A binder for this site on a flavin reductase from Micromonosporaceae had to reconcile two kinds of chemistry. The surface, made of loops and parts of helices, mixed prolines and other small residues with histidines and charged side chains, which are costly to strip of water without a polar partner. The candidate was a nanobody of 118 residues. All structures and binding outcomes described here were computed predictions, and none was measured.

Target sequence: MNALPSPGPAHVPSRPSWACAGCGAPWPCPAARTNLTGQYAERTVDLAVYLCMQLHDATGDLLRHHPDDLPGPAEFHARFVGWVRHRRQR

Starting nanobody: QVQLVQSGGGLVQAGGSLRLSCAASVRTFSSFLMGWYRQAPGKQRELVADISRSGSTNYADSGKGRFTISRDNAKNTVYLQMNRLKPEDTAVYYCHAMDLADADSYAWGQGTQVTVSS

Computed backbone of the complex, before any changes:
């Protein structure tokens, strides 16, 4: 079974919609989450700060382009930052 | 799960017009940000236009002034009217749906070839 040709390799946001340019899921998509987790490794506070900055930019884009469609703050926080894990259990 | 079915592409001479359609198989169509993307061979997929639940529109510079996105929530359909087409508009056009609050609710259409000959 042949895979379809991939879109470009980057799982980065397509602004102003903030769909993933690579797969179309709401960014950060699963692949972007995996890549960011690897890139930041144990620096989870730095990752959370970065994602809060992206959340701020996404909120601004939606307010400018689609003001009546803004999700609630809790929903947006869960999407952008809530998946970041700060602890491990054994 | 959202499924999107596209129609309306084809071959057209430069300066001509096409209207793309994308029908969704979901009762909550009105809750989605709908969009059109395009991908030319060897290039990354790029946003062409999107339209919010309330009908607010956004256009990429490449089609601004020539392309119009619209939605008909009663028919669960989004449209892209493309006027004054240029050879550089040649690409596969993809319909896209995304629920801003639900990361699992998104989909791509199957793609529609648009070819603009000089």
């Amino acid at each position: 079974m042949n895979a379809l040709p991939s879109p470009g390799p980057a799982h980065v946001p397509s602004r102003p919609s903030w769909a993933c340019a690579g797969c179309g899921a709401p960014w950060p998509c699963p692949a972007a989450r995996t890549n960011l987790t690897g890139q930041y490794a144990e620096r989870t506070v730095d990752l959370a700060v970065y994602l809060c900055m992206q959340l701020h930019d996404a909120t601004g884009d939606l307010l400018r382009h689609h003001p009546d469609d803004l999700p609630g703050p809790a929903e947006f926080h869960a999407r952008f930052v809530g998946w970041v894990r700060h602890r491990r259990q054994r | 799960q959202v499924q999107l079915v596209q129609s309306g592409g084809g071959l057209v001479q430069a300066g001509g017009s096409l209207r793309l359609s994308c029908a969704a198989s979901v009762r909550t169509f009105s809750s989605f940000l709908m969009g059109w993307y395009r991908q030319a061979p060897g290039k990354q997929r790029e946003l062409v236009a999107d339209i919010s639940r309330s009908g607010s529109t956004n256009y990429a510079d490449s089609g601004k002034g020539r392309f119009t996105i619209s939605r008909d929530n009663a028919k669960n359909t989004v449209y892209l009217q493309m006027n004054r087409l240029k050879p550089e508009d040649t690409a596969v056009y993809y319909c896209h749906a995304m629920d801003l609050a639900d990361a699992d609710s998104y989909a791509w259409g199957q793609g529609t070839q648009v070819t603009v000959s000089s």

Residues were numbered sequentially along each chain, with no antibody numbering scheme. Each mutant was built on the running best, initially the starting nanobody, and compared with it.

The first substitution was serine 56 to leucine in CDR2, where the serine made a backbone hydrogen bond to target His66. Predicted binding was unchanged, and the serine stayed. The leucine rested against target Pro67 instead. Elsewhere, binder Ala103 met target Pro26, while binder Leu100 left target Pro71. These gains and losses may have cancelled.

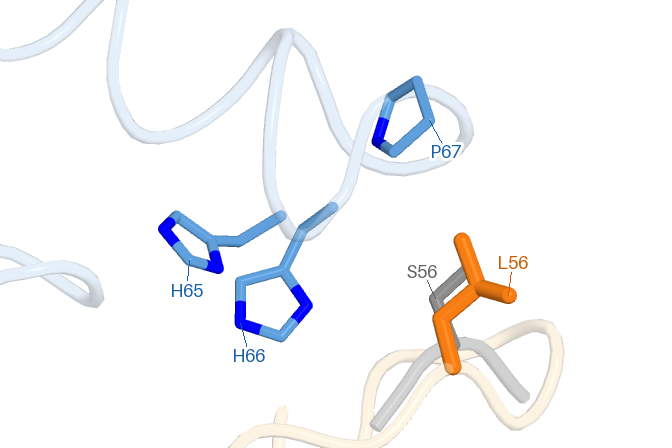
Serine 56 to leucine, with the old side chain in gray, the new one in orange, and target His65, His66 and Pro67 in blue. Here and below, any dashes link polar atoms that lie close in one sampled model; the text goes by what most predictions agree on, which may be fewer bonds.

The next mutant combined leucine 33 to tyrosine in CDR1 with asparagine 58 to tyrosine in CDR2. The leucine lay against target Ser17 and His66, while the asparagine touched target Pro16 and hydrogen-bonded to His65. Predicted binding was stronger, and this mutant became the running best. Tyr33 contacted target His66 and Asp69 and hydrogen-bonded to the Asp69 backbone, and Tyr58 lay against target Pro16 and His65. Binder Ser54 also gained a hydrogen bond to target Asp69. A ring tipped with a hydroxyl plausibly suited the histidine and aspartate opposite position 33, although the effects of the two substitutions were not separated.

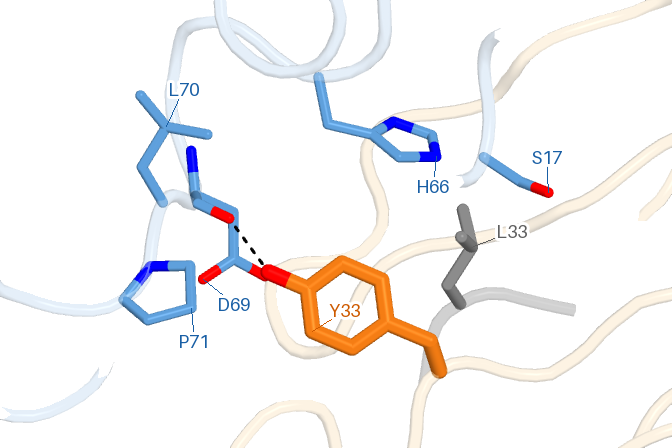
Leucine 33 to tyrosine, shown with target Ser17, His66, Asp69, Leu70 and Pro71.

Tyrosine 106 to phenylalanine removed the hydroxyl from a CDR3 ring lying along target Cys23, Gly24 and Ala25. The substitution was predicted to be harmless but no advance, so the running best kept its tyrosine. Phenylalanine covered the same residues, and binder Leu100 picked up a backbone hydrogen bond to target Arg79. The hydroxyl appeared dispensable against this loop.

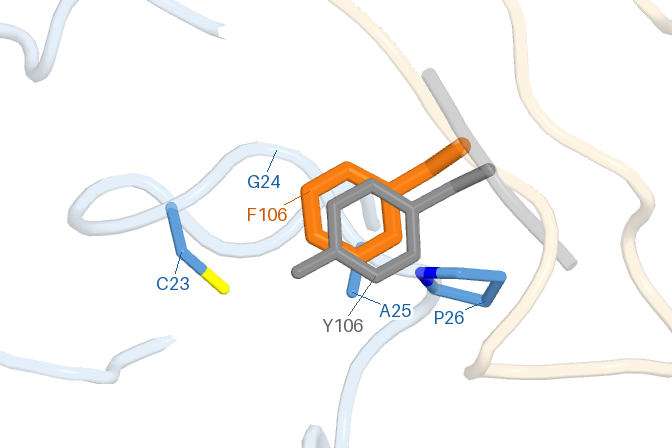
Tyrosine 106 to phenylalanine beside the target stretch from Cys23 to Pro26.

Serine 54 to threonine in CDR2 was paired with alanine 101 to threonine in CDR3. The serine touched target Asp69 and made backbone and side-chain hydrogen bonds to it, and the alanine sat against target Glu75. The pair outperformed the running best in silico, and both were carried forward. Thr54 kept the contact and the backbone bond but not the side-chain bond, while Thr101 still met target Glu75. The contacts did not explain the gain or show which threonine mattered.

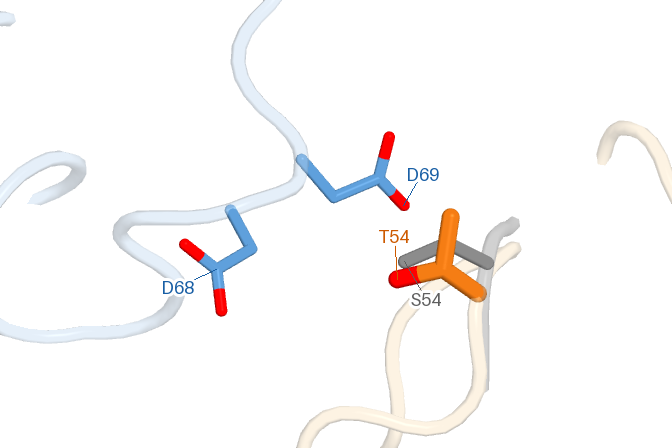
Serine 54 to threonine next to target Asp68 and Asp69.

Alanine 103 to valine enlarged a CDR3 residue that only grazed target Ala25 and Pro26. Predicted affinity was higher, and the valine joined the running best. It nestled against target Pro26 and reached Pro30 and Arg33 in a helix, while binder Leu100 gained a backbone hydrogen bond to target Arg79. The added methyl groups probably filled space beside the nonpolar proline rings that alanine had left open.

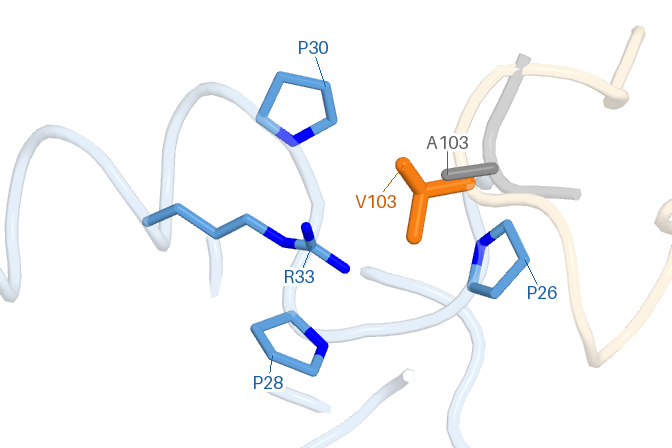
Alanine 103 to valine among target Pro26, Pro28, Pro30 and Arg33.

Also in CDR3, methionine 98 to phenylalanine replaced a side chain in contact with target Ser17, Ala19 and Pro26. Predicted binding was much weaker, and the methionine was retained. The ring still touched target Ala19 and Pro26 but no longer Ser17. A flexible, unbranched chain may have followed this surface in a way that a rigid ring could not.

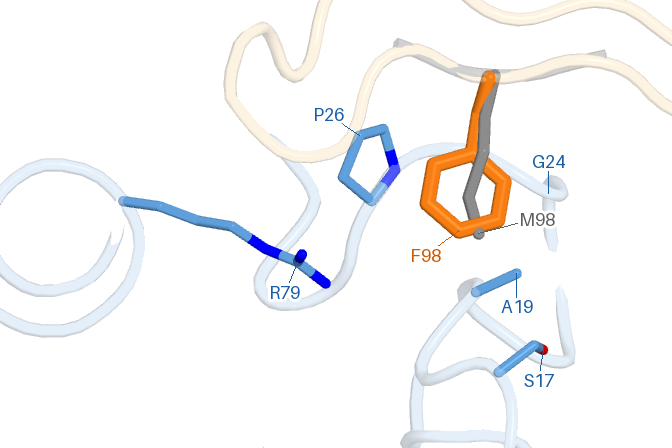
Methionine 98 to phenylalanine, with target Ser17, Ala19, Gly24, Pro26 and Arg79.

Aspartate 99 to valine removed a charge from a CDR3 position that merely brushed target Pro26. This substitution was predicted to be helpful and was kept. The valine made equally little contact, so the interface offered no direct explanation. Losing a charge near the binding surface, or altering the preferred shape of the loop, might have contributed.

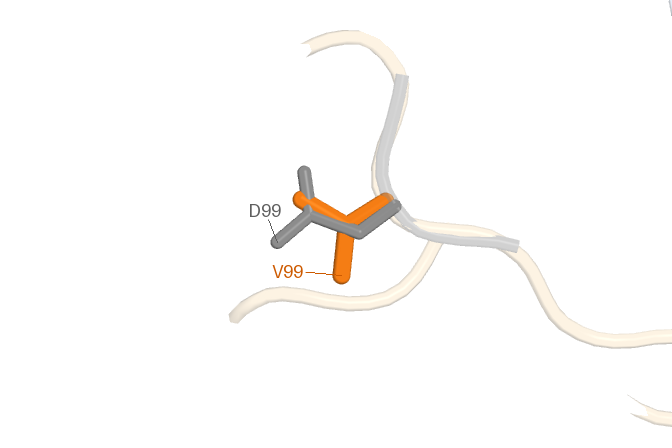
Aspartate 99 to valine, with no target residue near enough to be drawn.

Threonine 101, which leaned on target Glu75, was then changed to lysine. The mutant underperformed in silico, leaving threonine in the running best. The lysine kept the contact and even formed a salt bridge with target Glu75, so the contacts alone did not account for the loss. The ion pair possibly failed to repay the cost of desolvating and ordering a long charged side chain.

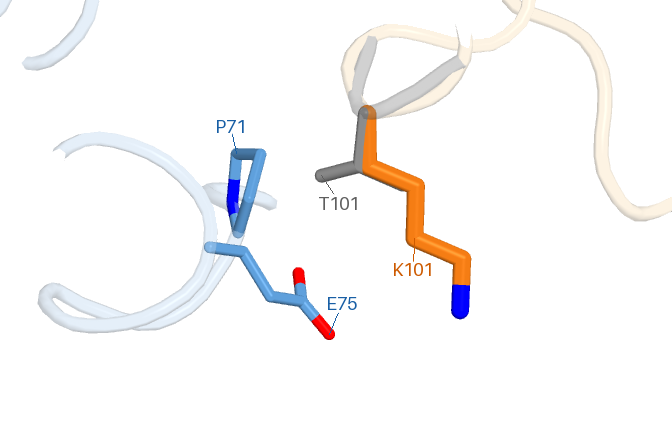
Threonine 101 to lysine near target Pro71 and Glu75.

Serine 52 to asparagine altered a CDR2 residue that touched target His66 and Asp69 and hydrogen-bonded to the latter. Predicted binding improved, making this the running best. The asparagine kept both contacts and now hydrogen-bonded to target His66 and Asp68. Binder Thr54 and Ser56 also bonded to target Asp68, the former giving up its backbone bond to Asp69 and the latter its bonds to His66. Binder Tyr33 settled against target Asp69. The longer amide, both a donor and an acceptor, seemed to reorganize the polar network around target Asp68.

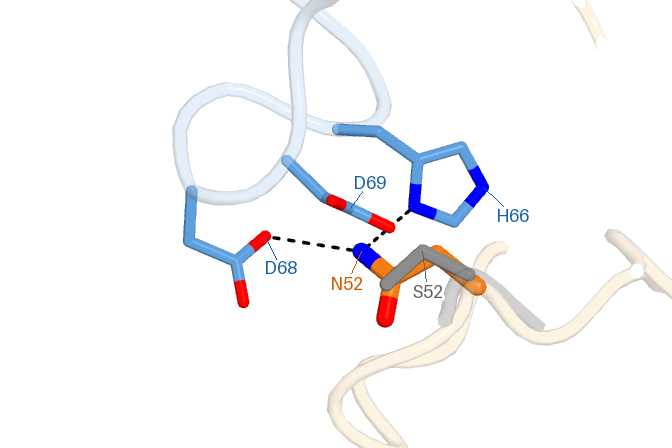
Serine 52 to asparagine facing target His66, Asp68 and Asp69.

A double mutant in CDR3 joined histidine 96 to tyrosine with tyrosine 106 to serine. The histidine hydrogen-bonded to the backbone of target Gly24, and Tyr106 covered target Gly24, Ala25 and Pro26. Predicted affinity was far lower, and neither substitution was kept. Tyr96 lacked the hydrogen bond and scarcely reached target Gly24, while Ser106 touched only Pro26. Binder Met98 also lost target Ser17 and Ala19, and binder Val103 lost target Arg33. Removing a polar anchor and a broad ring together probably loosened CDR3, though the share of each was unknown.

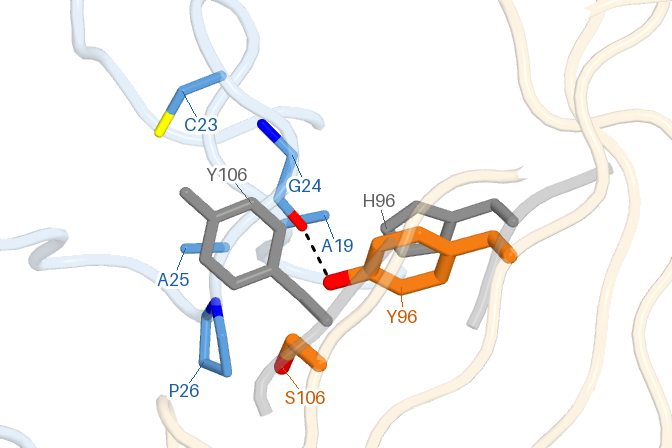
Histidine 96 to tyrosine and tyrosine 106 to serine, with target Ala19 and Cys23 through Pro26.

Isoleucine 51 to valine shortened a CDR2 residue in marginal contact with target His66. Predicted affinity stayed about level, and the isoleucine remained. The valine was just as peripheral, consistent with a position that contributed little directly.

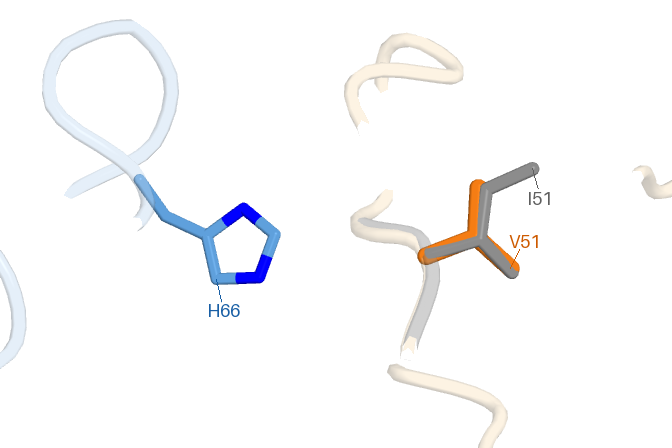
Isoleucine 51 to valine, shown with target His66.

Methionine 34 to valine in CDR1 came with serine 105 to leucine in CDR3. Neither original residue had a persistent contact with the target. The pair was predicted to be harmless, without displacing the running best. The replacements did not engage the target either, which probably explained the lack of effect.

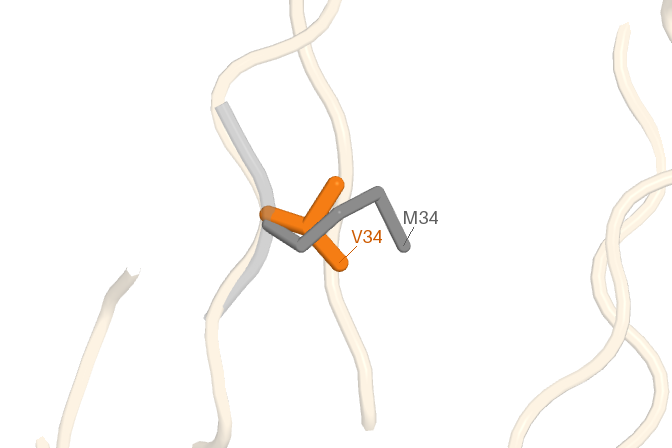
Methionine 34 to valine, with no target residue within drawing range.

Tyrosine 106 to methionine put a flexible chain in place of the ring over target Gly24, Ala25 and Pro26. Predicted binding was reduced, so the tyrosine stayed. Methionine reached target Gly24 and Ala25 but not Pro26. Binder Trp108 gained contact with target Cys23, but binder Asp50 and Met98 no longer packed against target His66 and Ser17, respectively. Together with the phenylalanine and serine mutants, this suggested that the target loop favored a flat aromatic face.

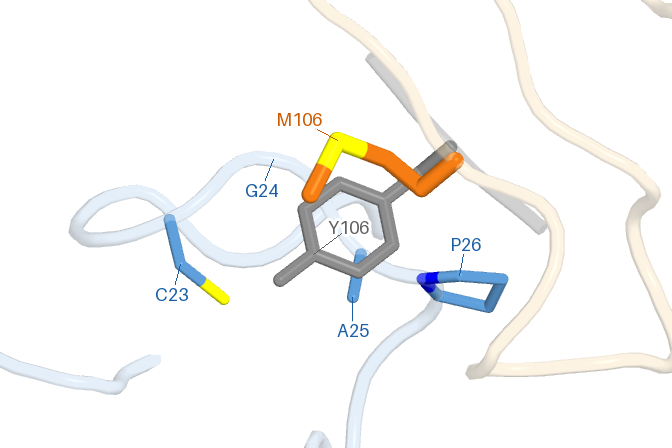
Tyrosine 106 to methionine alongside target Cys23, Gly24, Ala25 and Pro26.

Tyrosine 58 to threonine replaced the CDR2 ring that rested on target Pro16 and His65. Predicted binding was essentially unchanged, and the running best stood. Threonine kept target His65, lost Pro16 and added a hydrogen bond to His66, while binder Asp50 ceased to pack against that histidine. The new bond may have offset the lost surface. This tolerance hinted that Tyr33 had mattered more in the earlier tyrosine pair, without establishing it.

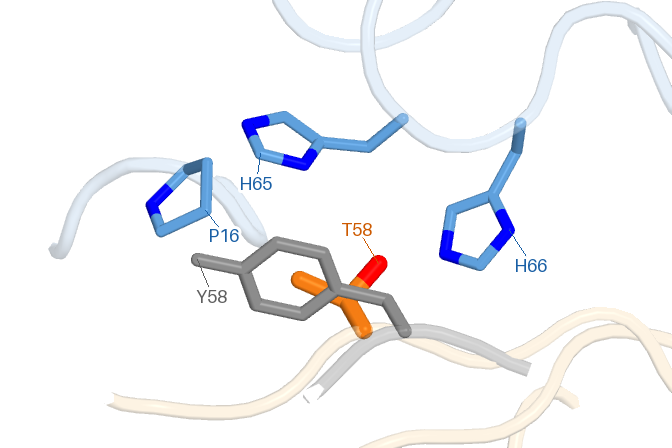
Tyrosine 58 to threonine near target Pro16, His65 and His66.

Tyrosine 33 to leucine, a reversion, was combined with leucine 100 to glutamine in CDR3. The tyrosine touched target His66 and Asp69 and hydrogen-bonded to the backbone and side chain of Asp69. Leu100 lay against target Leu62 and Pro71, with a backbone hydrogen bond to Arg79. The combination was predicted to be harmful and was dropped. Leu33 hardly reached target His66, and Gln100 lost target Leu62 while keeping its other contacts. Binder Asp50 shifted its packing from target His66 to His65, and binder Met98 and Val103 lost target Ser17 and Arg33, respectively. The missing tyrosine bonds, a polar amide on a nonpolar patch, or both could have been responsible.

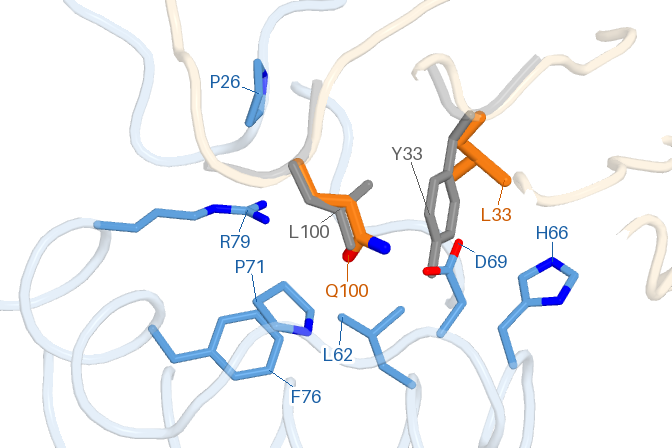
Tyrosine 33 to leucine and leucine 100 to glutamine, with target residues including Leu62, His66, Asp69, Pro71 and Arg79.

Leucine 100 to tryptophan enlarged the same residue, which sat against target Leu62 and Pro71 and made a backbone bond to Arg79. Predicted binding was sharply reduced, and the leucine was retained. Tryptophan preserved those interactions and added packing against target Phe76 and Arg79, and binder Ser56 regained its bonds to target His66. However, binder Tyr33 no longer packed against target His66 and Asp69, nor binder Asp50 against His66. The bulky indole may have gained local contact by displacing the neighboring part of the interface.

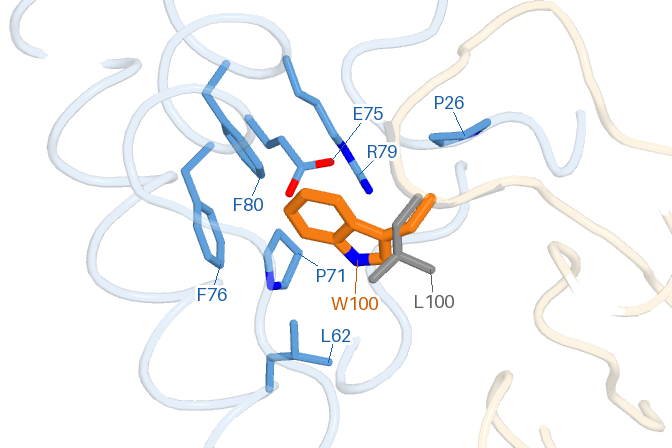
Leucine 100 to tryptophan among target residues including Leu62, Pro71, Phe76 and Arg79.

The best design overall was the one completed by serine 52 to asparagine. It also carried leucine 33 to tyrosine, serine 54 to threonine, asparagine 58 to tyrosine, aspartate 99 to valine, alanine 101 to threonine and alanine 103 to valine. Its predicted binding was far stronger than that of the starting nanobody, and its interface was modelled with confidence.

Final nanobody: QVQLVQSGGGLVQAGGSLRLSCAASVRTFSSFYMGWYRQAPGKQRELVADINRTGSTYYADSGKGRFTISRDNAKNTVYLQMNRLKPEDTAVYYCHAMVLTDVDSYAWGQGTQVTVSS

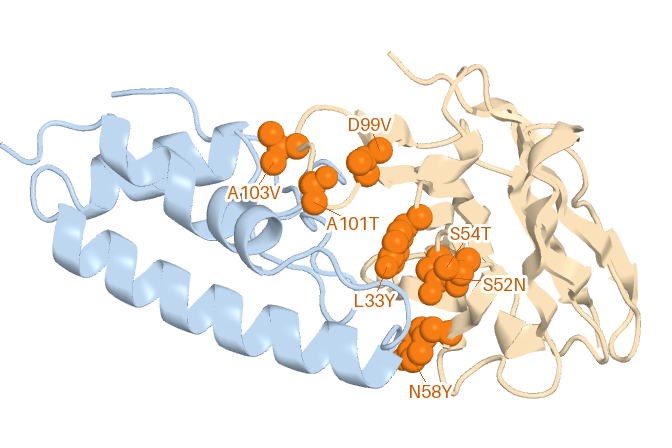
The whole final complex, with the target in pale blue, the binder in pale orange and the side chains that differ from the start as orange spheres.

The predictions favored a binder that met target His66, Asp68 and Asp69 with polar partners: tyrosine at 33 and asparagine at 52, alongside binder Asp50, Thr54, Ser56 and a salt bridge from Arg53. Against the target's prolines and neighboring nonpolar surface, they favored moderately sized hydrophobic residues in CDR3, namely methionine at 98, leucine at 100 and valine at 103, with an aromatic ring at 106. Valine was also preferred to aspartate at 99. Binder Tyr37, His96 and Trp108 supplied hydrogen bonds to target Ser17 and the Gly24 and Cys23 backbones, while binder positions 34, 51, 56, 58 and 105 tolerated the replacements tried. The predictions argued against large rings at 98 or 100, lysine at 101 and loss of the ring at 106. Added contacts, even a salt bridge, did not guarantee stronger predicted binding.